The target is coenzyme PQQ synthesis protein D (PqqD) from Bacillaceae.

Target sequence: MAMGALANQYVTQAAGNVVSQMGSEKVMFNTARGKYYNLGETGGEIWDIMAGPVQIKDIVARLQETYNVSESECRYQVEVFLEMMRKEELIVLGE

Starting nanobody, numbered sequentially along the chain: QVQLVESGGGLVQSGDSLRLSCTASGRTSVIFKMGWYRQAPGKRRELVADIYTNGRTKYADSVKGRFTISRDNTKDTVYLQMNSLKPEDTAVYYCNAKLFLTNESYWGKGTQVTVSS

Computed backbone of the complex, before any changes:
């Protein structure tokens, strides 16, 4: 799925994951599939933002407040990260 | 890809100062923090200092008050000012850069710092 066309789409955390903070990074375990995911430091921040439904454009805006990256680079990297999460069924997309 | 080049290492006496520098090139626009790690012979590589693109810093307890990490606003260069050096600071010092939203990090080849008593 091309996430760039879906900036107004909502995303939220899927259920069924156990998350641990390891220093500045988050590590996640999906209980149904028995898989571990290292979200890293900045991926862990996106995870927290998705605790409730949030538009993808607002994720990008939030990250730009913290990190010195251009909107287009931030959006691209967020879309790549979210596509991986979607393929692994770790997020829920909405309207 | 990111390439990192360190400089500034050398042989000094206890109590001396050194300044290390590290310059990043390549896909530098997605770096969110850079830092210094060190590895003494027979030991694991350990964090010395990190600096984030917003200016936030973190230090290992063993270097607080003696080392200062800083960043050049106009270039992808970070510095480590090392004051009051001790023999236990002897190590190869590695520059590290971490990329936004990936688990990728890049390392330099390292620069030797040797502190004699």
């Amino acid at each position: 799925m091309a996430m760039g066309a879906l900036a107004n789409q909502y995303v939220t955390q899927a259920a069924g994951n156990v998350v641990s903070q390891m220093g500045s990074e988050k590590v996640m375990f999906n209980t149904a599939r028995g898989k571990y995911y290292n979200l890293g430091e900045t991926g862990g921040e996106i995870w927290d933002i998705m605790a409730g439904p949030v538009q993808i454009k607002d994720i990008v805006a939030r990250l730009q407040e913290t990190y010195n990256v251009s909107e287009s680079e931030c959006r691209y990297q967020v879309e790549v990260f979210l596509e991986m999460m979607r393929k692994e069924e770790l997020i829920v997309l909405g309207e | 890809q990111v390439q990192l080049v360190e400089s500034g290492g050398g042989l000094v006496q206890s109590g001396d100062s050194l300044r290390l520098s590290c310059t990043a090139s390549g896909r530098t626009s997605v770096i969110f923090k850079m830092g210094w790690y060190r590895q003494a012979p027979g030991k694991r590589r350990e964090l010395v200092a990190d600096i984030y693109t917003n200016g936030r810093t973190k230090y290992a307890d063993s270097v607080k008050g003696r080392f200062t990490i800083s960043r050049d606003n106009t270039k992808d260069t970070v510095y480590l000012q090392m004051n009051s050096l001790k023999p236990e600071d002897t190590a190869v010092y590695y520059c590290n850069a971490k990329l936004f939203l990936t688990n990728e990090s890049y390392w330099g080849k390292g620069t030797q710092v040797t502190v004699s008593s």

All structures and binding outcomes described here were computed, and none was measured in an experiment.

## Mutant 1: CDR1 and CDR2

The nanobody received two swaps, Ser29Phe and Thr53Ser. Ser29 had hydrogen-bonded to the target's Glu73, while Thr53 had only grazed its Tyr67 and Asn68. The mutant ranked far lower than the starting design, which remained the current lead. No reliable binding mode emerged, so neither swap could be singled out.

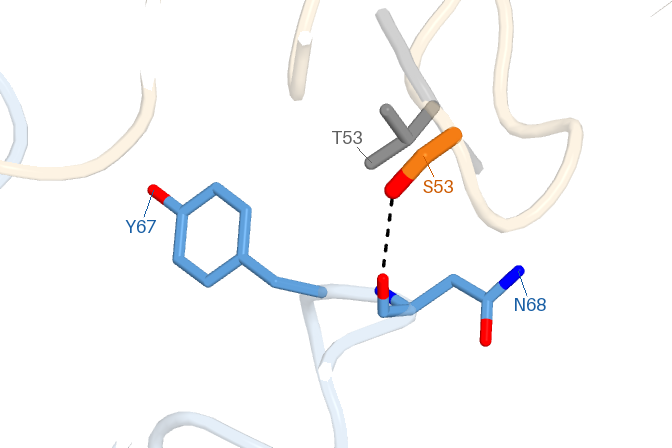
Thr53Ser beside Tyr67 and Asn68, with the old side chain in gray, the new one in orange and target residues in blue. These views use one predicted model apiece and draw its polar contacts as dashes; only those that persist from model to model count as bonds in the text.

## Mutant 2: position 100

Phe100Leu replaced a CDR3 ring that had rested against target residues Thr42, Leu63, Tyr67, Cys74 and Gln77. This mutant was predicted to bind better and became the current lead. Leucine kept contact with Thr42 and Cys74, and the binder's Thr53 gained a hydrogen bond to the target's Tyr67 backbone. Although it touched less, the smaller hydrophobic side chain may have let the neighboring loops settle more comfortably.

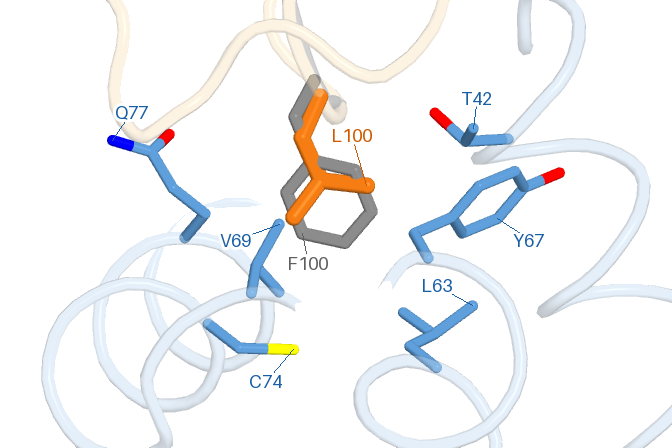
Phe100Leu among target residues Thr42, Leu63, Tyr67, Cys74 and Gln77.

## Mutant 3: two CDR1 positions

Val30Ile and Phe32Tyr came together. Val30 had lain against the target's Glu73, and Phe32 against its Glu41, Thr42 and Tyr67. The pair ranked higher and was carried forward. Ile30 reached target Gln77 as well, while Tyr32 kept the ring's contacts and added a hydrogen bond to Glu41. An extra carbon and a hydroxyl suited to a carboxylate could each have helped.

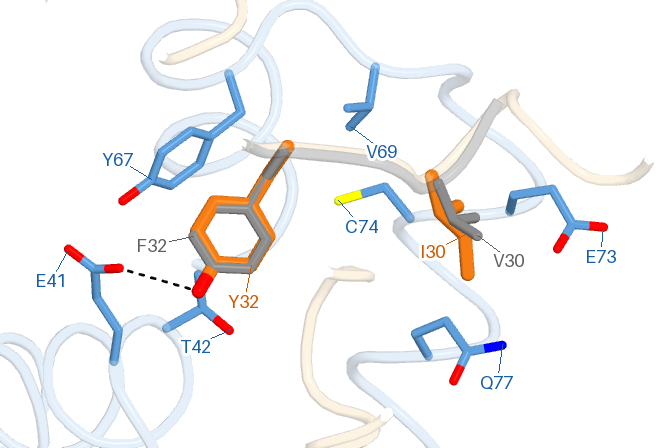
Phe32Tyr and Val30Ile with target residues Glu41, Thr42, Tyr67, Glu73 and Gln77.

## Mutant 4: positions 29, 56 and 101

The swaps were Ser29Glu, Arg56Lys and Leu101Trp. In the current lead, Ser29 skimmed the target near Glu73, and Arg56 formed a salt bridge with target Glu41. Leu101 nestled among target Thr42, Ile46, Gln77, Val78 and Phe81, its backbone hydrogen-bonded to Thr42. Predicted binding was far worse, with no dependable placement. Tryptophan may have overfilled the largely hydrophobic pocket, or the new glutamate may have repelled Glu73.

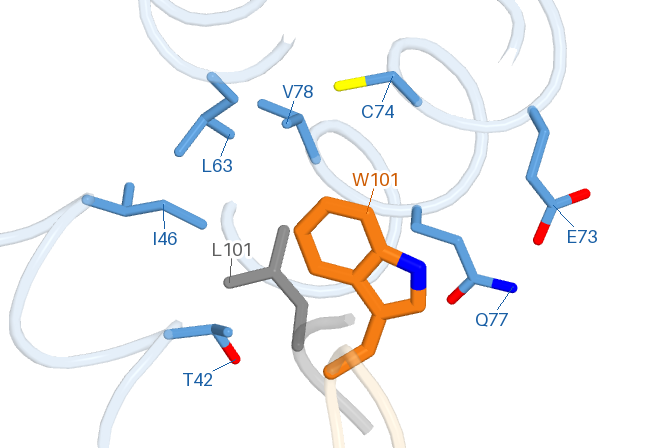
Leu101Trp near target residues Thr42, Ile46, Gln77 and Val78.

## Mutant 5: positions 32, 56 and 101

Tyr32Asn and Arg56Tyr changed two partners of the target's Glu41, and Leu101His changed the pocket leucine. The mutant ranked far below the current lead and could not be placed with confidence. Losing a ring and a salt bridge while offering a polar side chain to a greasy pocket gave several plausible causes.

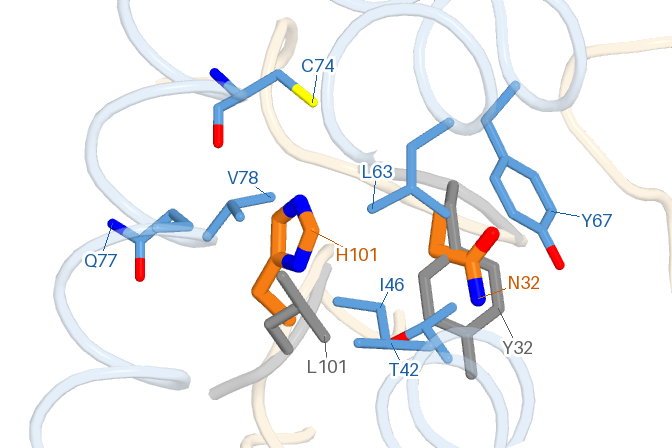
Leu101His and Tyr32Asn, overlaid on the earlier pose, with target Thr42, Ile46, Tyr67 and Val78.

## Mutant 6: positions 53 and 100

Thr53Asn replaced the threonine bonded to the target's Tyr67 backbone, and Leu100Phe the leucine against its Thr42 and Cys74. This combination was predicted to bind worse. Asn53 merely brushed target residues 67 to 69, whereas Phe100 recovered the ring's original contacts. The ring was the likelier culprit, given the earlier gain from removing it.

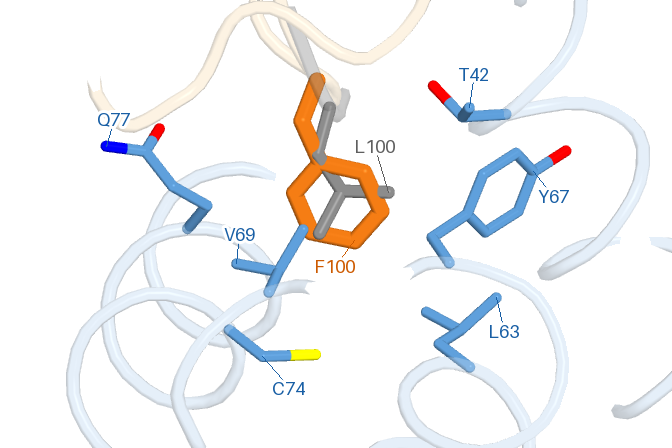
Leu100Phe with target residues Thr42, Leu63, Tyr67, Cys74 and Gln77.

## Mutant 7: positions 31 and 56

Ile31Ser altered a CDR1 residue that scarcely reached target Val69, and Arg56Thr removed the arginine paired with target Glu41. The result ranked far lower, without a credible binding mode. The lost charge pair may have mattered, though Ile31 could also have supported the shape of its loop.

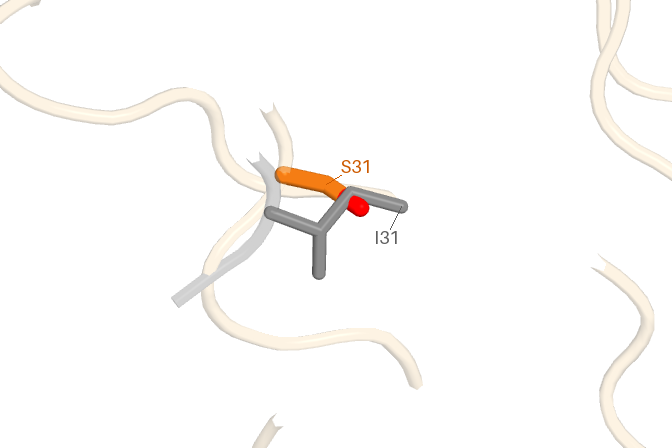
Ile31Ser, with no target residue close enough to be drawn.

## Mutant 8: position 58

Lys58Asn changed a CDR2 residue in only glancing contact with the target's Ser24 and Glu41. The ranking was about the same, and the current lead stayed. Asn58 made no lasting contact, suggesting that this peripheral lysine had contributed little.

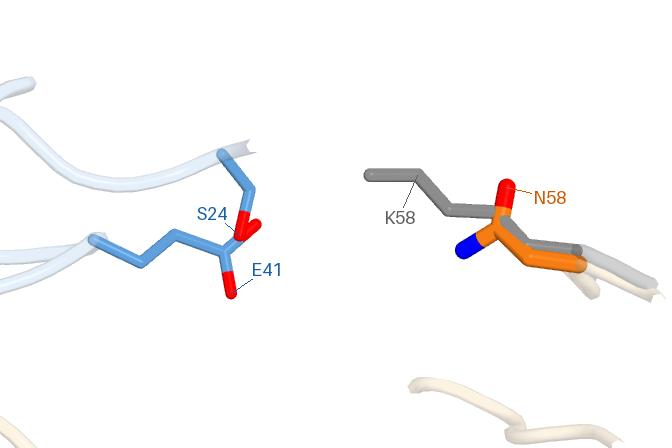
Lys58Asn near target residues Ser24 and Glu41.

## Mutant 9: positions 32, 52 and 100

Tyr32Phe and Tyr52Ser replaced tyrosines that had hydrogen-bonded to target Glu41 and leaned on Tyr67, while Leu100Pro replaced the leucine beside target Thr42 and Cys74. The mutant was predicted to bind far worse. It adopted a different pose, with Pro100 against target Leu39 and Phe81 and Phe32 barely reaching Gln77, although Ser52 still bonded to Glu41. Proline's restricted backbone may have reshaped CDR3, but the tyrosine losses could also have contributed.

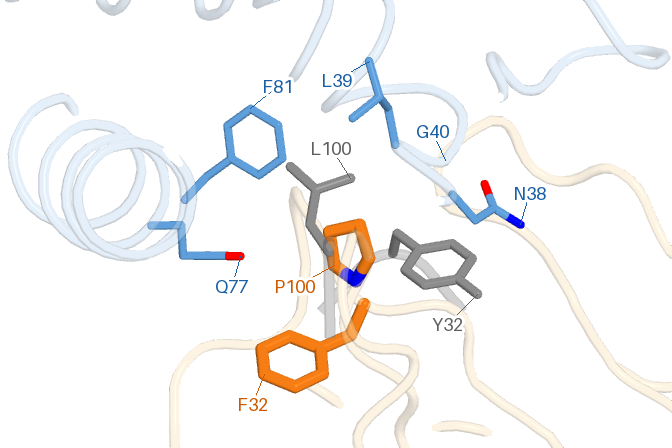
Leu100Pro and Tyr32Phe, with the old binder overlaid on the new pose, near target Leu39, Gln77 and Phe81.

## Mutant 10: position 29

Ser29Gly removed a side chain that lightly touched target Val69, Ser70 and Glu73. Predicted binding was essentially unchanged, and the swap was not kept. Gly29 grazed target Gln77, the binder's Ile30 gained contact with Val69, and its Leu100 lost Cys74. The serine appeared dispensable in this design.

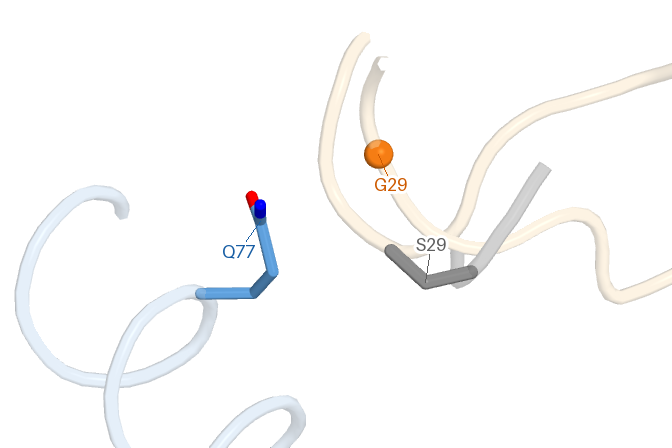
Ser29Gly, with the old binder overlaid on the new pose, beside target Gln77.

## Mutant 11: position 100

Leu100Phe was now made alone, again replacing the leucine against target Thr42 and Cys74. It ranked lower than the current lead. The ring once more added target Leu63, Tyr67 and Gln77, so broader contact did not mean a better fit. Leucine's shape probably suited this space between helices better.

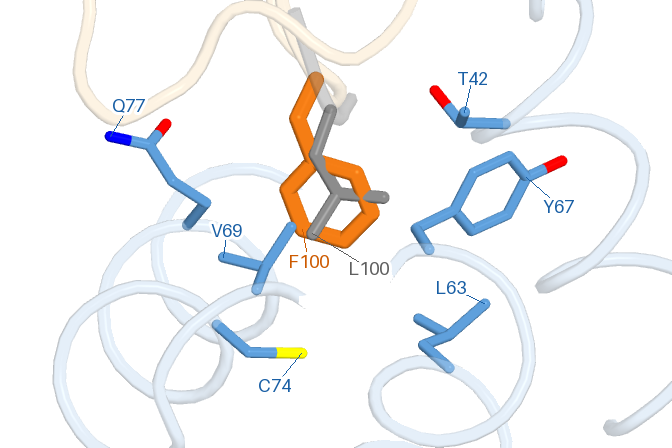
Leu100Phe amid target residues Thr42, Leu63, Tyr67, Cys74 and Gln77.

## Mutant 12: positions 53, 98 and 102

Thr53Asn was combined with Lys98Arg and Thr102Glu. Thr53 had bonded to the target's Tyr67 backbone, Lys98 had lacked a steady partner, and Thr102 had just reached target Gln77. The mutant was predicted to bind better and became the current lead.

Asn53 lay against target Asn68 and hydrogen-bonded to its backbone, while Arg98 formed a salt bridge with target Glu25. Glu102 and the backbone of Leu100 both hydrogen-bonded to target Gln77. Longer polar side chains seemed to reach partners around the hydrophobic center, though their separate contributions were unresolved.

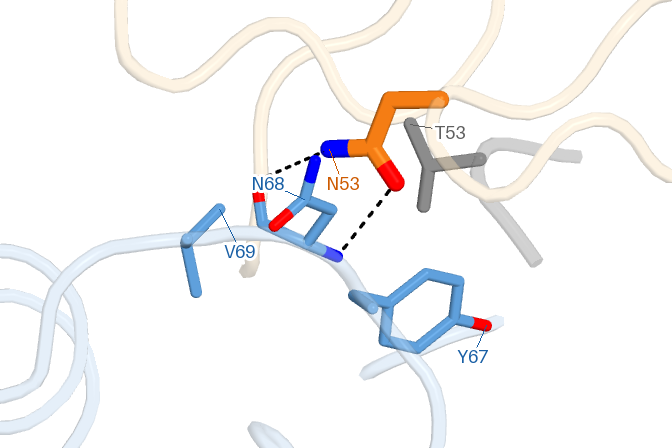
Thr53Asn beside target residues Tyr67, Asn68 and Val69.

## Mutant 13: positions 30 and 103

Ile30Phe enlarged the residue lying on target Glu73 and Gln77, and Asn103Arg replaced one hydrogen-bonded to the target's Asn38 backbone. The pair ranked far lower, and its position on the target was uncertain. Either larger side chain might have crowded a close contact.

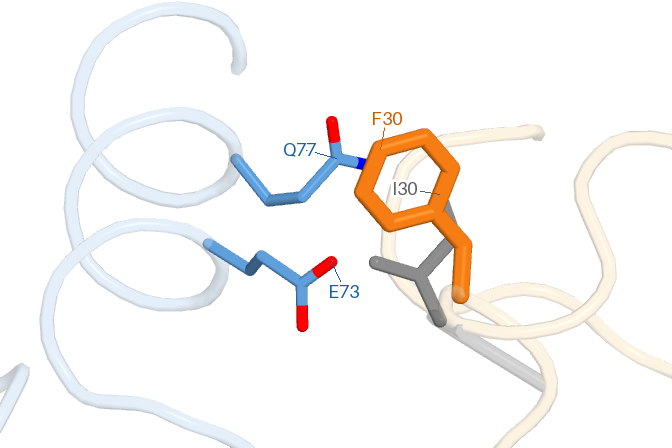
Ile30Phe, overlaid on the earlier pose, with target Glu73 and Gln77.

## Mutant 14: positions 32, 52 and 101

Tyr32Arg and Tyr52Gly removed the tyrosines bonded to target Glu41, while Leu101Arg replaced the leucine in the pocket lined by target Ile46, Val78 and Phe81. Binding was predicted to be far worse, and no convincing complex formed. Burying a charge there would probably be costly, as would losing both rings.

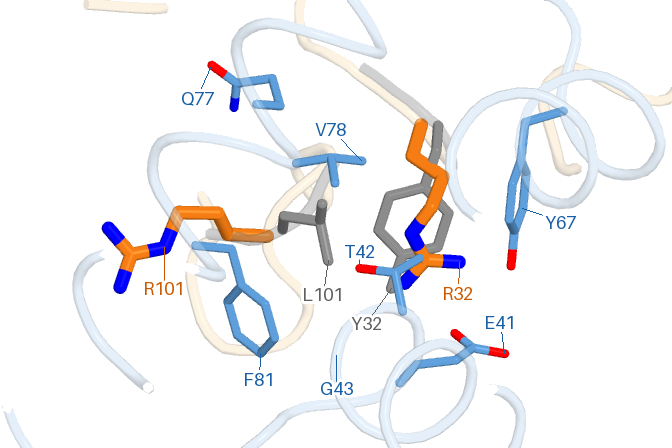
Leu101Arg and Tyr32Arg, overlaid on the earlier pose, with target Glu41, Thr42, Val78 and Phe81.

## Mutant 15: hydrophobic side chains

Tyr32Phe, Tyr52Leu and Leu101Phe changed the same Glu41 partners and pocket leucine, this time to nonpolar residues. The mutant fell far below the current lead in rank and had no trustworthy pose. Hydrophobicity alone did not suffice, perhaps because target Glu41 lost its hydroxyl partners or the pocket could not accommodate a ring.

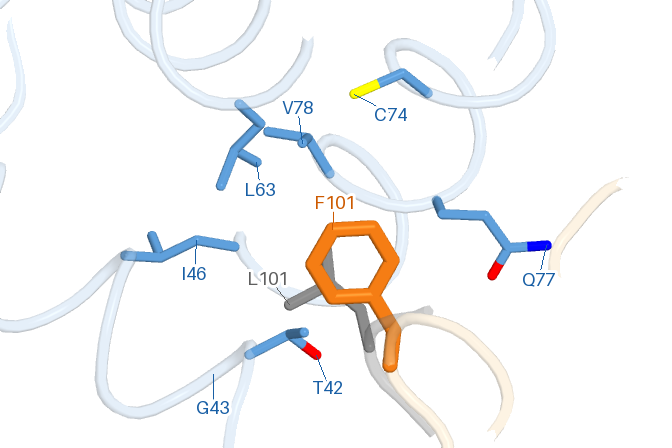
Leu101Phe near target residues Thr42, Ile46, Gln77 and Val78.

## Mutant 16: positions 32, 53 and 58

The swaps were Tyr32Phe, Asn53Thr and Lys58Asn. Tyr32 had bonded to target Glu41, Asn53 to the target's Asn68 backbone, and Lys58 had hardly touched the target. This mutant ranked lower.

Phe32 kept its packing without the hydrogen bond, Thr53 returned to the Tyr67 backbone, and Asn58 found no steady partner. The binder's Glu102 also lost its bond to target Gln77. Since Lys58Asn alone had been neutral, the other swaps were the likelier causes.

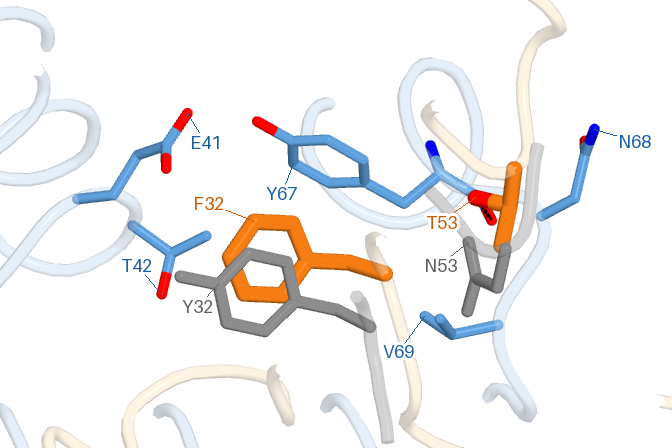
Tyr32Phe and Asn53Thr with target residues Glu41, Thr42, Tyr67 and Asn68.

## Mutant 17: positions 32, 56 and 102

Tyr32Phe and Glu102Ala removed groups hydrogen-bonded to target Glu41 and Gln77, respectively. Arg56Trp replaced an arginine that by now only brushed Glu41. The mutant was predicted to bind far worse. Phe32 still packed as before and Trp56 met target Thr66, but Ala102 scarcely reached Gln77, and Leu100's backbone bond to that residue disappeared. The added packing apparently could not offset the lost polar contacts.

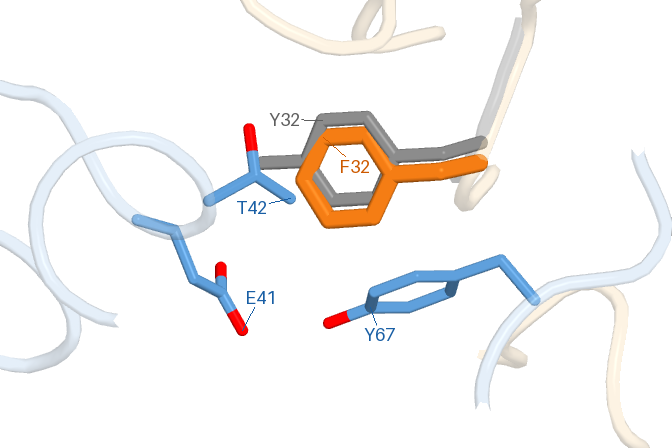
Tyr32Phe with target residues Glu41, Thr42 and Tyr67.

## Mutant 18: positions 27 and 100

Arg27Gln changed a CDR1 residue at the fringe of target Gln77. Leu100Gln replaced the leucine that sat against target Thr42, Tyr67 and Cys74 and bonded through its backbone to Gln77. The mutant ranked far lower, with no reliable placement. A polar amide probably suited that hydrophobic site poorly, although Arg27Gln was never tested alone.

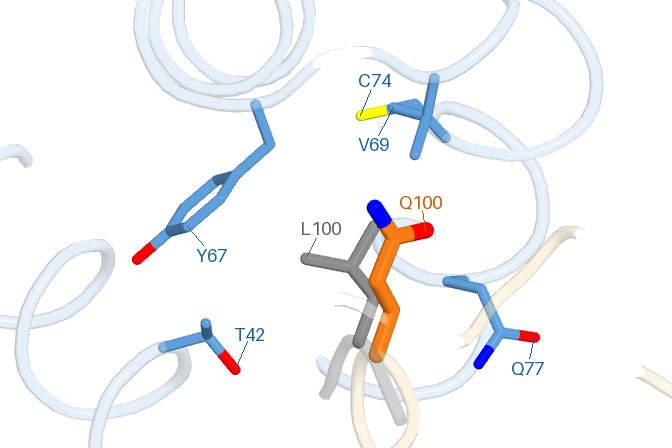
Leu100Gln, overlaid on the earlier pose, with target Thr42, Tyr67, Cys74 and Gln77.

## What the predictions favored

The best design overall was mutant 12, which carried Val30Ile, Phe32Tyr, Thr53Asn, Lys98Arg, Phe100Leu and Thr102Glu. It ranked far higher than the starting nanobody, with a confidently predicted interface.

Final sequence: QVQLVESGGGLVQSGDSLRLSCTASGRTSIIYKMGWYRQAPGKRRELVADIYNNGRTKYADSVKGRFTISRDNTKDTVYLQMNSLKPEDTAVYYCNARLLLENESYWGKGTQVTVSS

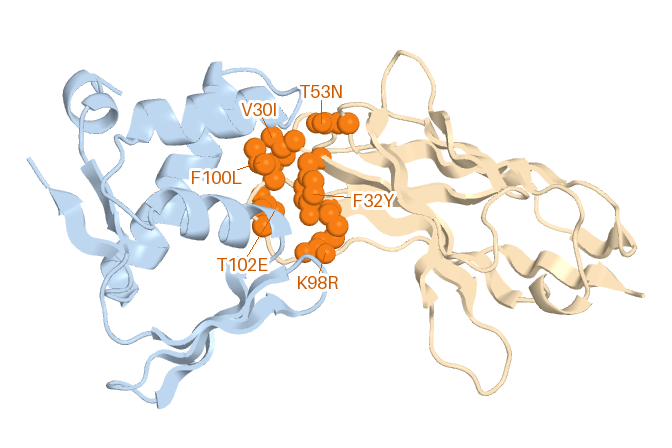
The final complex, with the target in pale blue, the binder in pale orange and side chains that differ from the start as orange spheres.

The predictions favored two CDR3 leucines at the center: Leu100 against target Thr42, Tyr67 and Cys74, and Leu101 in the pocket formed by Thr42, Ile46, Gln77, Val78 and Phe81. Leucine's advantage over phenylalanine at position 100 was the clearest lesson, because it was isolated in both directions.

Around this center, the target's Glu41 was best served by the hydroxyl-bearing rings of binder Tyr32 and Tyr52 and the charge of Lys33. The favored rim paired binder Arg98 with target Glu25, Glu102 with Gln77, and Ile30 with Glu73 and Gln77. The binder's Asn53, Asn54 and Asn103 bonded to the target backbone at Asn68, Thr66 and Asn38, respectively. Positions 29 and 58 tolerated a smaller residue.

The predictions argued against a ring at binder position 100. More tentatively, since these swaps always came with others, they disfavored proline or glutamine there, aromatic or charged residues at 101, and the loss of Tyr32, Tyr52, Arg56 or Glu102.